# A minibinder against an Acereae HMA domain-containing protein

The starting design was a 73-residue minibinder that rested its helices 1 and 3 against an HMA domain-containing protein from Acereae. Structures and binding effects described here came from computation, and none were measured.

Target: MKQKIVIKVQVRCNKCRPKAMKIAAGEDGVISIAWEGVDKDRVVVIGDGVDAATLTINLSKKLGCAHLLLVEEVKEKNEEKKKEKKEEQKNPVVVYDVGCTSPCNIM

Starting binder: SSDSEEEDKVIDKGEEFVEEIQKYIKKGDLDKAEEILEEFKEFLKENDGYDVVEDFKDIAAALEKIIIKRKKQ

The two are predicted to dock like this:
């Protein structure tokens, strides 16, 4: 089962995104990694069997703060986007207080 | 600082490589993805004076594993 996982991370400098991508790419089952948001602070991971909670914790430990926003099942990419799901996704659980100190801002 | 500006350019280019590689993985053009991955590796070797390059080397290794896994499917 493919999942889309969206995690907001604290990006204090442009070294934060390579660190986040390294961590995400190291998780078992990751297929792709992208960035979203006007500030490109939301890492979007597509993967199969990825442990979103562990990924969020690992990102938080390295970057200081990470906030799991979304986990949803991904349909085949050739499907038309028919989203009339107004369902509230499962709320991101408050795990962003796990290590809200970041080593990224050395300068 | 000019050191910071040069490092910023390296980071920007590295992120572009990662995006391009994944673009072709998503399209299923794994040969092109590998071609760009090899260019990325050469770029990282040329810029191996910056700590961030180590992060990109790990990303490149992971992308290579993804490509290999996709080729088995």
């Amino acid at each position: 089962m493919k999942q889309k996982i969206v995690i907001k991370v604290q990006v204090r400098c442009n070294k934060c995104r390579p660190k986040a991508m390294k961590i995400a790419a190291g998780e078992d089952g990751v297929i792709s990694i992208a960035w979203e948001g006007v500030d490109k602070d939301r890492v979007v991971v597509i993967g199969d069997g990825v442990d979103a909670a562990t990924l969020t914790i690992n990102l938080s430990k390295k970057l200081g703060c990470a906030h799991l926003l979304l986990v949803e099942e991904v349909k085949e990419k050739n499907e038309e986007k028919k989203k009339e799901k107004k369902e509230e996704q499962k709320n991101p659980v408050v795990v962003y207080d796990v290590g809200c100190t970041s080593p990224c801002n050395i300068m | 600082s000019s050191d910071s500006e040069e490092e910023d350019k390296v980071i920007d280019k590295g992120e572009e490589f990662v995006e391009e590689i994944q673009k072709y993985i998503k399209k299923g053009d794994l040969d092109k993805a590998e071609e760009i991955l090899e260019e990325f590796k050469e770029f990282l070797k040329e810029n191996d004076g910056y700590d961030v390059v180590e992060d990109f080397k790990d990303i490149a290794a992971a992308l290579e594993k993804i490509i290999i896994k996709r080729k088995k499917q």

Binder helix 1 ran from the target's Asn14, Lys15 and Arg17 to the strand carrying Ile33. Helix 3 covered the target helix from Pro18 to Ala25, offering acidic side chains to Lys19 and Lys22. Each candidate was built on the baseline, the best design up to that point.

## Helix 1 and the target's Asn14 to Arg17

The first candidate was E7D/D8S/E15Q/K26G. Binder Glu7 and Glu15 had formed salt bridges with target Lys15 and Arg17, respectively, Asp8 had hydrogen-bonded to target Asn14, and Lys26 had no stable contact. The substitutions greatly hurt predicted binding. Ser8 kept the hydrogen bond, but the shorter Asp7 only grazed target Lys15, and neutral Gln15 simply lay against Arg17. Lost charge pairing and a helix-loosening glycine may both have contributed.

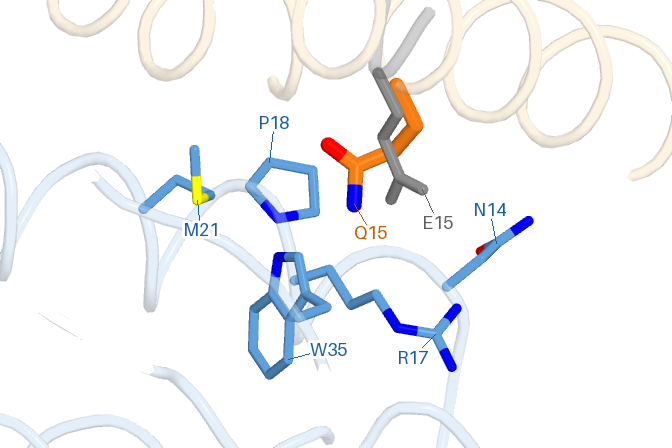
E15Q beside target Arg17 and Met21, with the old side chain gray, the new one orange and target residues blue. In every panel, a dashed line is a polar contact in that particular model; the text follows the consensus of the predictions, so the two can differ.

In D12E/E15L/Q22S/A62N, binder Asp12 had lacked a lasting contact, Glu15 had paired with target Arg17, Gln22 had hydrogen-bonded to the target's Ile33 backbone, and Ala62 had touched target Ala25. Neither baseline nor candidate emerged as the better predicted binder. Leu15 packed against target Arg17, Pro18 and Met21, while Ser22 kept the backbone bond and nestled against Ser32 and Ile33. Glu12 and Asn62 added no contacts. New packing may have offset the lost salt bridge.

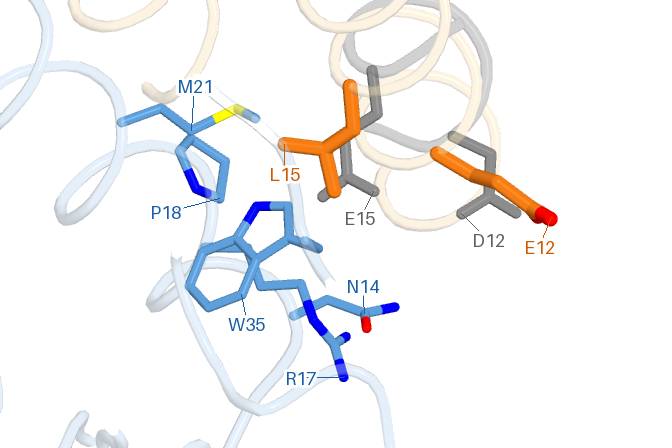
E15L and D12E near target Asn14, Arg17, Pro18 and Met21.

## Helix 3 and the target helix

K26W/D55N/D58T replaced the binder's unengaged Lys26 along with Asp55, which had paired with target Lys19 and Lys22, and Asp58, which had paired with Lys22. Predicted affinity declined steeply. No reliable bound arrangement was found, so new contacts could not be read. Removing both acids facing target Lys22 was a plausible cause, though the tryptophan could not be excluded.

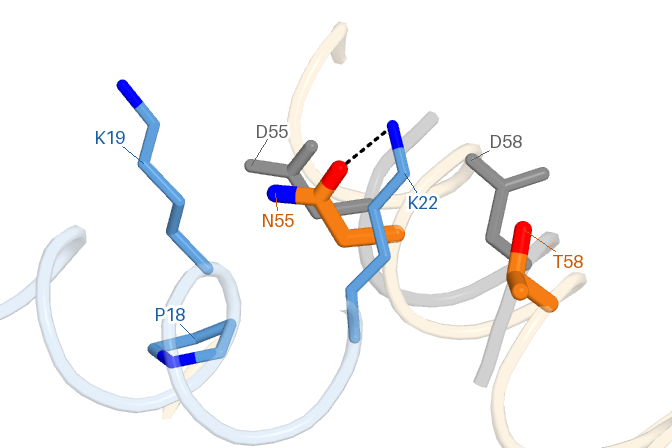
D55N and D58T opposite target Pro18, Lys19 and Lys22.

D8N/E15W/I59V/I66K changed the binder's partners for target Asn14 and Arg17. It also changed Ile59, which had rested on target Pro18, Met21 and Lys22, and Ile66, which had brushed Val30 and Ile31. The modelled binder became far less sticky, and its placement was uncertain. Added bulk at 15 or reduced nonpolar packing from helix 3 might have been responsible.

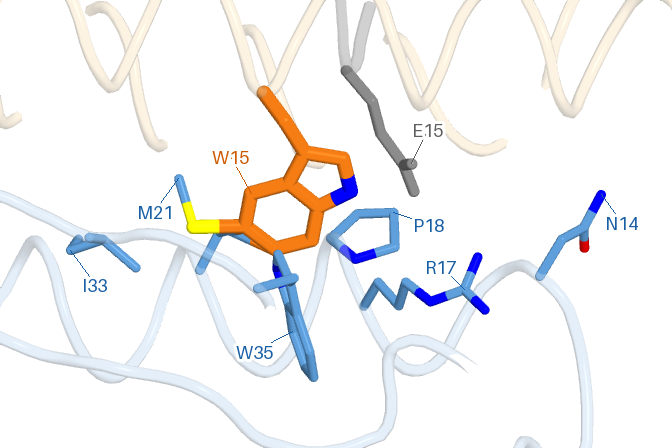
E15W among target Arg17, Pro18, Met21 and Trp35.

D8F/E15R/D55E/I59Y altered the binder's hydrogen bond to target Asn14, its salt bridges to Arg17, Lys19 and Lys22, and its packing around Met21. Predicted binding was sharply down, again without a trustworthy pose. Binder Arg15 could have repelled target Arg17, and Tyr59 could have crowded the target helix, but neither effect was isolated.

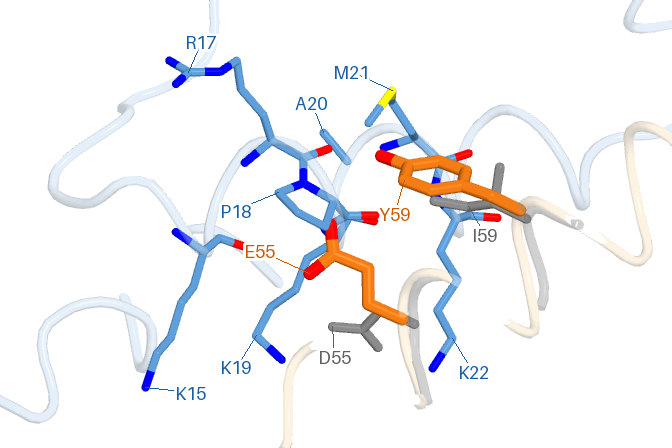
D55E and I59Y, laid onto the earlier design's pose, near target Pro18, Lys19, Met21 and Lys22.

## The target's strand edge and Met21

Next came E5R/Q22S/A62D. Binder Glu5 had made no stable contact, Gln22 had bonded to the target's Ile33 backbone, and Ala62 had sat on target Ala25. This combination helped predicted binding and became the baseline. Ser22 again added packing against target Ser32 and Ile33, Asp62 stayed on Ala25, and Arg5 remained unengaged. Binder Ile11 also reached target Pro18, and Glu15 reached Met21, while Asp55 and Ile59 left Pro18. The small serine may have let helix 1 settle closer, although its earlier appearance had brought no net gain.

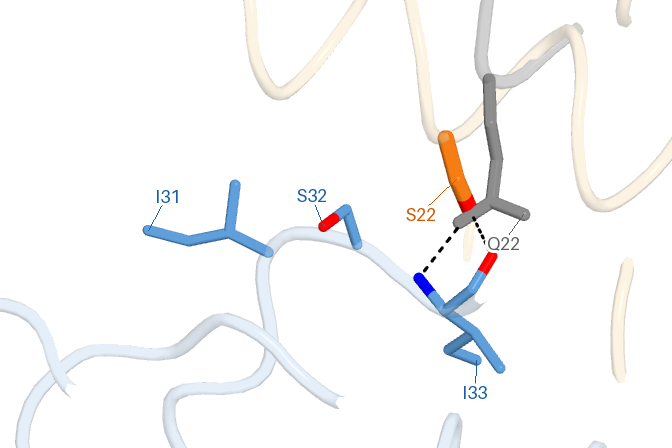
Q22S against target Ile31, Ser32 and Ile33.

E15I/K26L followed. In the new baseline, binder Glu15 had packed against target Arg17 and Met21 and paired with Arg17 and Lys40, while Lys26 had lain on target Ile46. The candidate was the better predicted binder and was carried forward. Ile15 retained the packing without the salt bridges, and Leu26 covered target Ser32 as well as Ile46. Nonpolar side chains probably suited these surfaces, where they could be buried without the cost of stripping water from a charge.

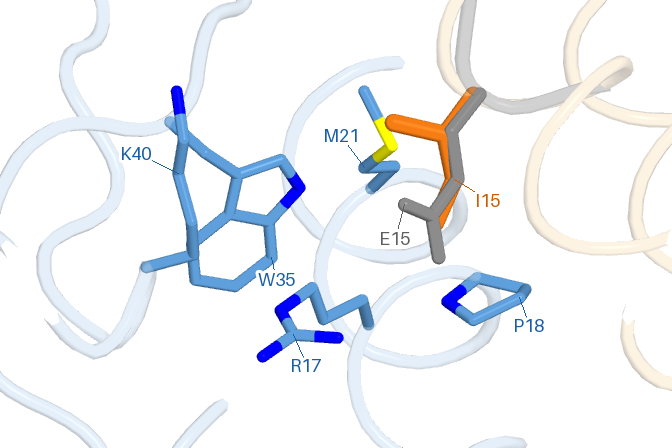
E15I beside target Arg17, Met21 and Lys40.

## Around the target's Pro18 and Ala25

I11Y/D62F put aromatic rings where binder Ile11 had touched target Asn14 and Pro18 and where Asp62 had touched target Ala25. Predicted affinity fell far below the baseline. Tyr11 traded target Pro18 for Lys15, and binder Glu7 lost its salt bridge to that lysine. Phe62 gained no new partner. The tyrosine may have disrupted this end of the interface.

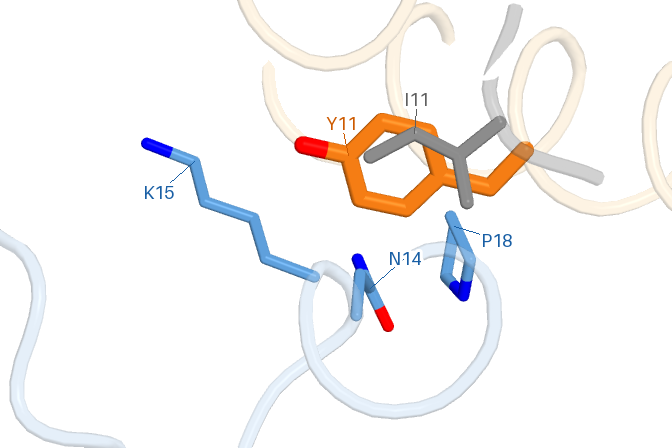
I11Y near target Asn14, Lys15 and Pro18.

In V18R/F56M, binder Val18 had rested on target Met21, and Phe56 on target Pro18. The pair made the binder much less sticky in the prediction. Arg18 reached target Met21 and Ile33, apparently putting a charge in nonpolar surroundings. Met56 scarcely met Pro18, giving up the ring-to-ring packing that phenylalanine could offer.

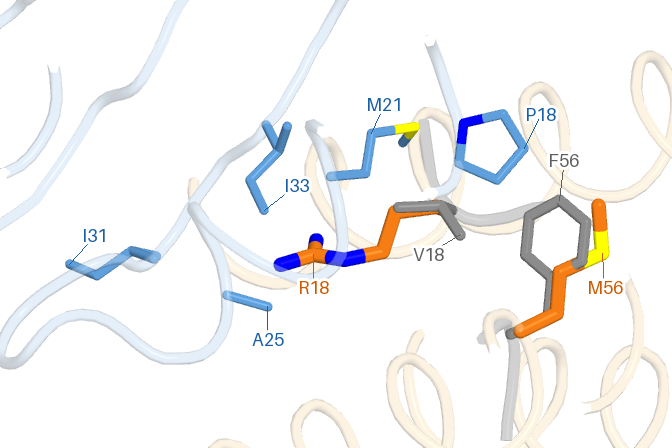
V18R and F56M near target Pro18, Met21 and Ile33.

## The ends of the interface

D8N/I25L/K69R/R70L changed both ends. Binder Asp8 had bonded to and packed against target Asn14, Ile25 had grazed target Ile31, and Lys69 had no stable partner. Arg70 had lain on target Ile31, close to the like charge of Lys2. Predicted binding went up, and this candidate became the baseline.

Asn8 preserved the contacts with target Asn14, Leu25 settled onto Ile31, and Arg69 lay against Gly29 while hydrogen-bonding to the Val30 backbone. Binder Ile66 also engaged target Val30. Leu70 made little contact but removed the likely repulsion. Several of these changes could have shared in the gain.

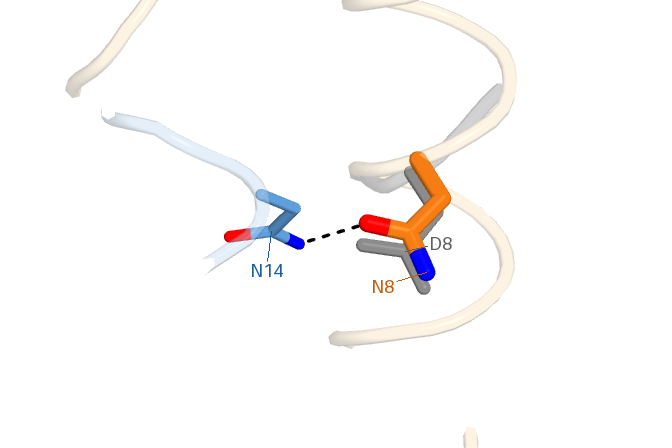
D8N beside target Asn14.

## The target's Ile33 backbone and Lys22

V18W/S22Y/D55W/D58E enlarged four binder residues. Val18 had touched target Met21, Ser22 had bonded to the Ile33 backbone, Asp55 had paired with Lys19 and Lys22, and Asp58 with Lys22. The substitutions badly hurt predicted binding. The new rings all touched the target, but the backbone bond and those salt bridges disappeared. Binder Leu25 lost target Ile31, and Ile59 lost Met21 and Lys22. Despite fresh contacts to target Arg17 and Trp35, the bulk probably pushed the surfaces out of register.

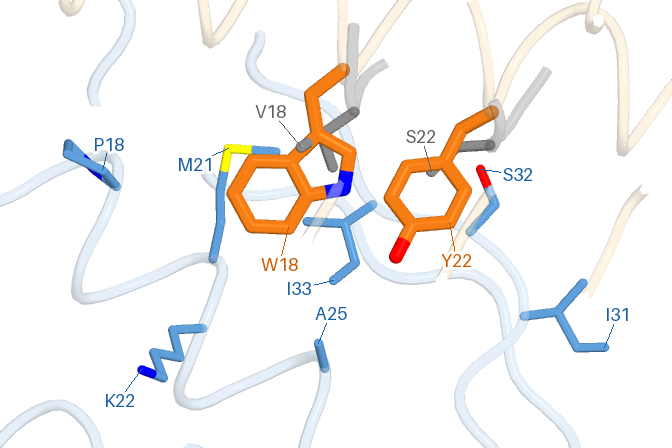
S22Y and V18W near target Met21, Ser32 and Ile33.

S22T/D55N/R69P replaced the binder residues that had bonded to the target's Ile33 backbone, paired with Lys19 and Lys22, and bonded to the Val30 backbone, respectively. The baseline was by far the better predicted binder. Thr22 kept its hydrogen bond, but Asn55 formed no salt bridges and Pro69 lost hold of the target loop. Binder Leu25 and Ile66 also slipped off target Ile31 and Val30. Proline may have distorted the end of helix 3.

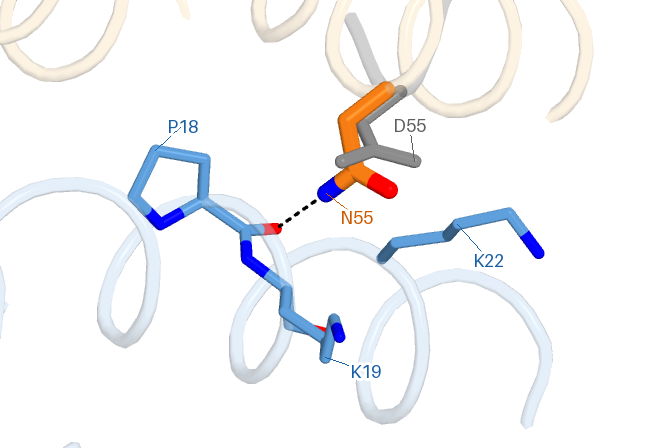
D55N facing target Pro18, Lys19 and Lys22.

N8R/D55N combined the same substitution at the lysine-paired Asp55 with one at binder Asn8, which had hydrogen-bonded to target Asn14. Predicted affinity showed no real departure from the baseline, which was retained. Arg8 only skimmed target Asn14, and Asn55 rested on Lys22 without a salt bridge. These polar links therefore seemed dispensable, perhaps because binder Asp58 remained. The result also pointed away from D55N as the sole cause of the earlier losses.

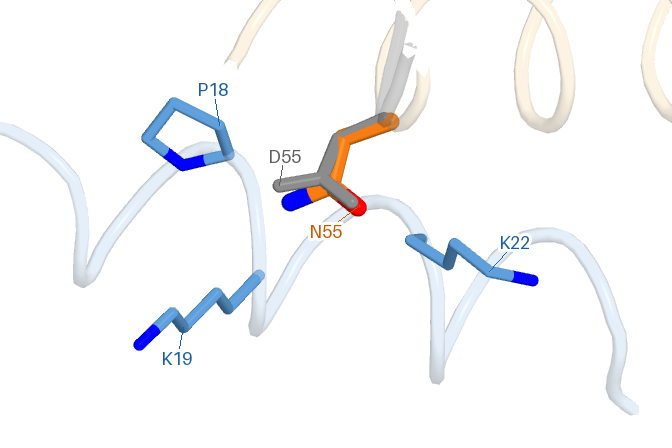
D55N with target Pro18, Lys19 and Lys22.

## Contacts along the rim

In E7V/D62W, binder Glu7 had paired with target Lys15, and Asp62 had sat on target Ala25. The modelled binder became less sticky. Trp62 bonded to the target's Ala25 backbone and spread over Val30, Ile31 and Ile33, but binder Leu25 and Ile66 lost their packing there. Val7 hardly reached target Lys15. The tryptophan seemed to displace existing contacts, and the lost salt bridge may have added to the cost.

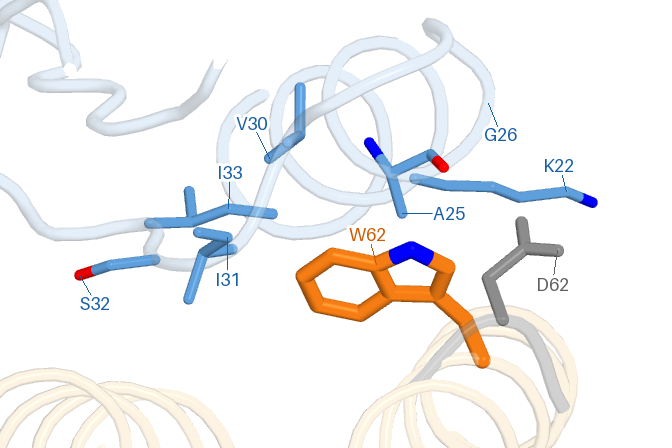
D62W near target Ala25, Val30, Ile31 and Ile33.

S22N/L25P changed binder Ser22, which had touched target Ser32 and bonded to the Ile33 backbone, and Leu25, which had covered target Ile31. Predicted binding was far down. Asn22 preserved the serine's contacts, whereas Pro25 barely reached target Ile31 and binder Arg69 came off Gly29. Proline, which lacks the backbone NH that a helix relies on, was the likelier cause.

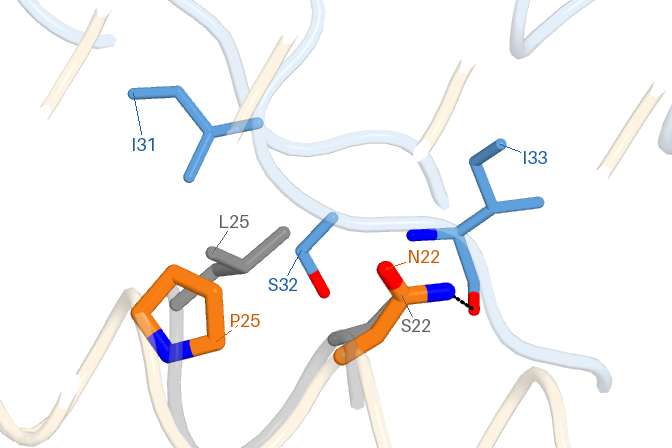
S22N and L25P along target Ile31, Ser32 and Ile33.

Before E19I/L26Y/V52M, binder Glu19 had touched target Ala34 and bonded to the Trp35 backbone, Leu26 had covered Ser32 and Ile46, and Val52 had touched Pro18. The substitutions hurt predicted binding. Ile19 packed against target Trp35 without the hydrogen bond, Tyr26 kept only Ile46, and Met52 extended to Lys15 and Lys19. The added packing apparently did not repay the losses along the strand.

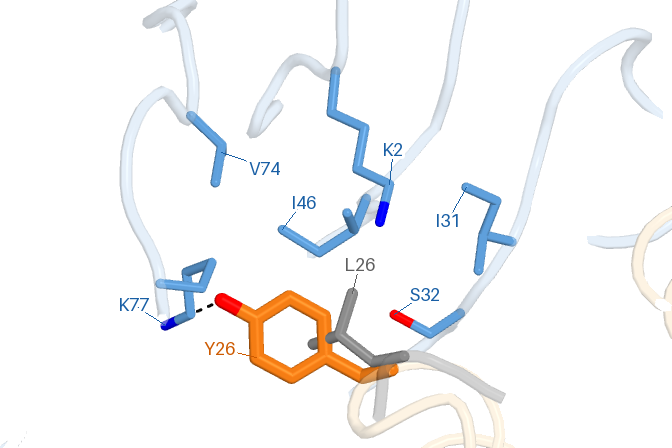
L26Y near target Ser32 and Ile46.

I11K/I66Q/R69K replaced binder Ile11, which had rested on target Asn14 and Pro18, Ile66, which had rested on Val30, and Arg69, which had held Gly29 and the Val30 backbone. The baseline remained the better predicted binder. Lys11 kept its packing but brought positive charge near target Arg17, and binder Asp51 replaced Glu7 as the partner of target Lys15. Gln66 and Lys69 largely released the target loop. Both repulsion and lost contacts probably contributed.

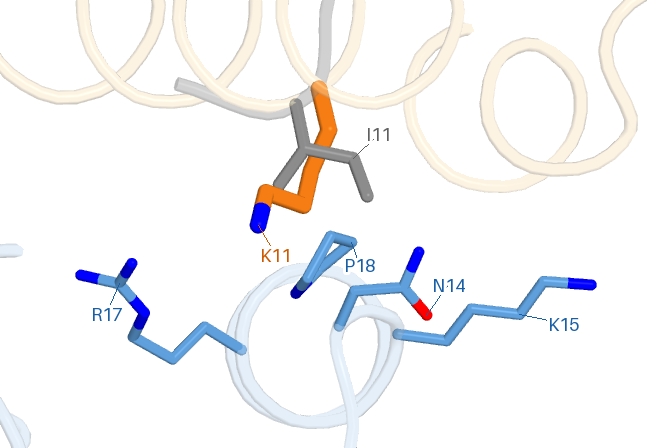
I11K near target Asn14, Lys15, Arg17 and Pro18.

## The complete interface

The best design overall carried E5R/D8N/E15I/Q22S/I25L/K26L/A62D/K69R/R70L. It was predicted to bind far better than the start, with a confidently modelled interface.

Final binder: SSDSREENKVIDKGIEFVEEISKYLLKGDLDKAEEILEEFKEFLKENDGYDVVEDFKDIAADLEKIIIRLKKQ

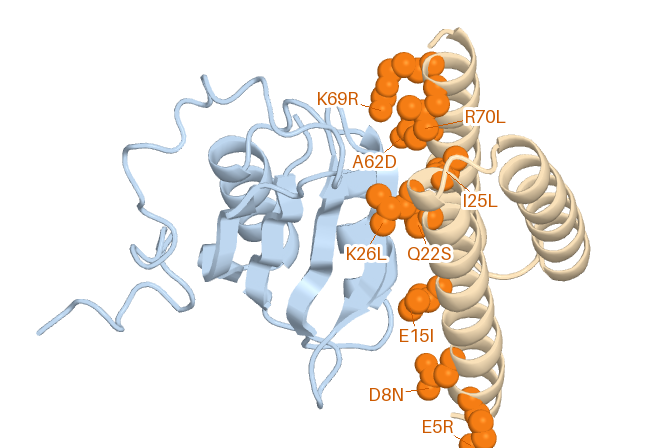
The final complex, with the target pale blue, the binder pale orange and side chains that differ from the start as orange spheres.

The predictions favored a nonpolar center, with binder Ile11, Ile15, Val18, Phe56 and Ile59 covering target Pro18, Met21 and their neighbors. Along the target's strands, they favored a small hydrogen-bonding residue at binder position 22, leucines at 25 and 26, and Glu19 reaching the Trp35 backbone. Binder Ile66 and Arg69 suited the target's Gly29 and Val30 loop. Acids at binder positions 7 and 58 complemented target Lys15 and Lys22, while the polar contacts at 8 and 55 appeared more negotiable.

The predictions disfavored candidates with prolines in the binding helices, positive charges at binder positions 11, 15 or 18, or aromatic rings at 11, 15, 18, 22, 26, 55, 59 or 62. Because substitutions always came in groups, these remained inferences about individual positions. Overall, the models preferred closely fitting side chains that preserved the hydrogen bonds to the target's backbone.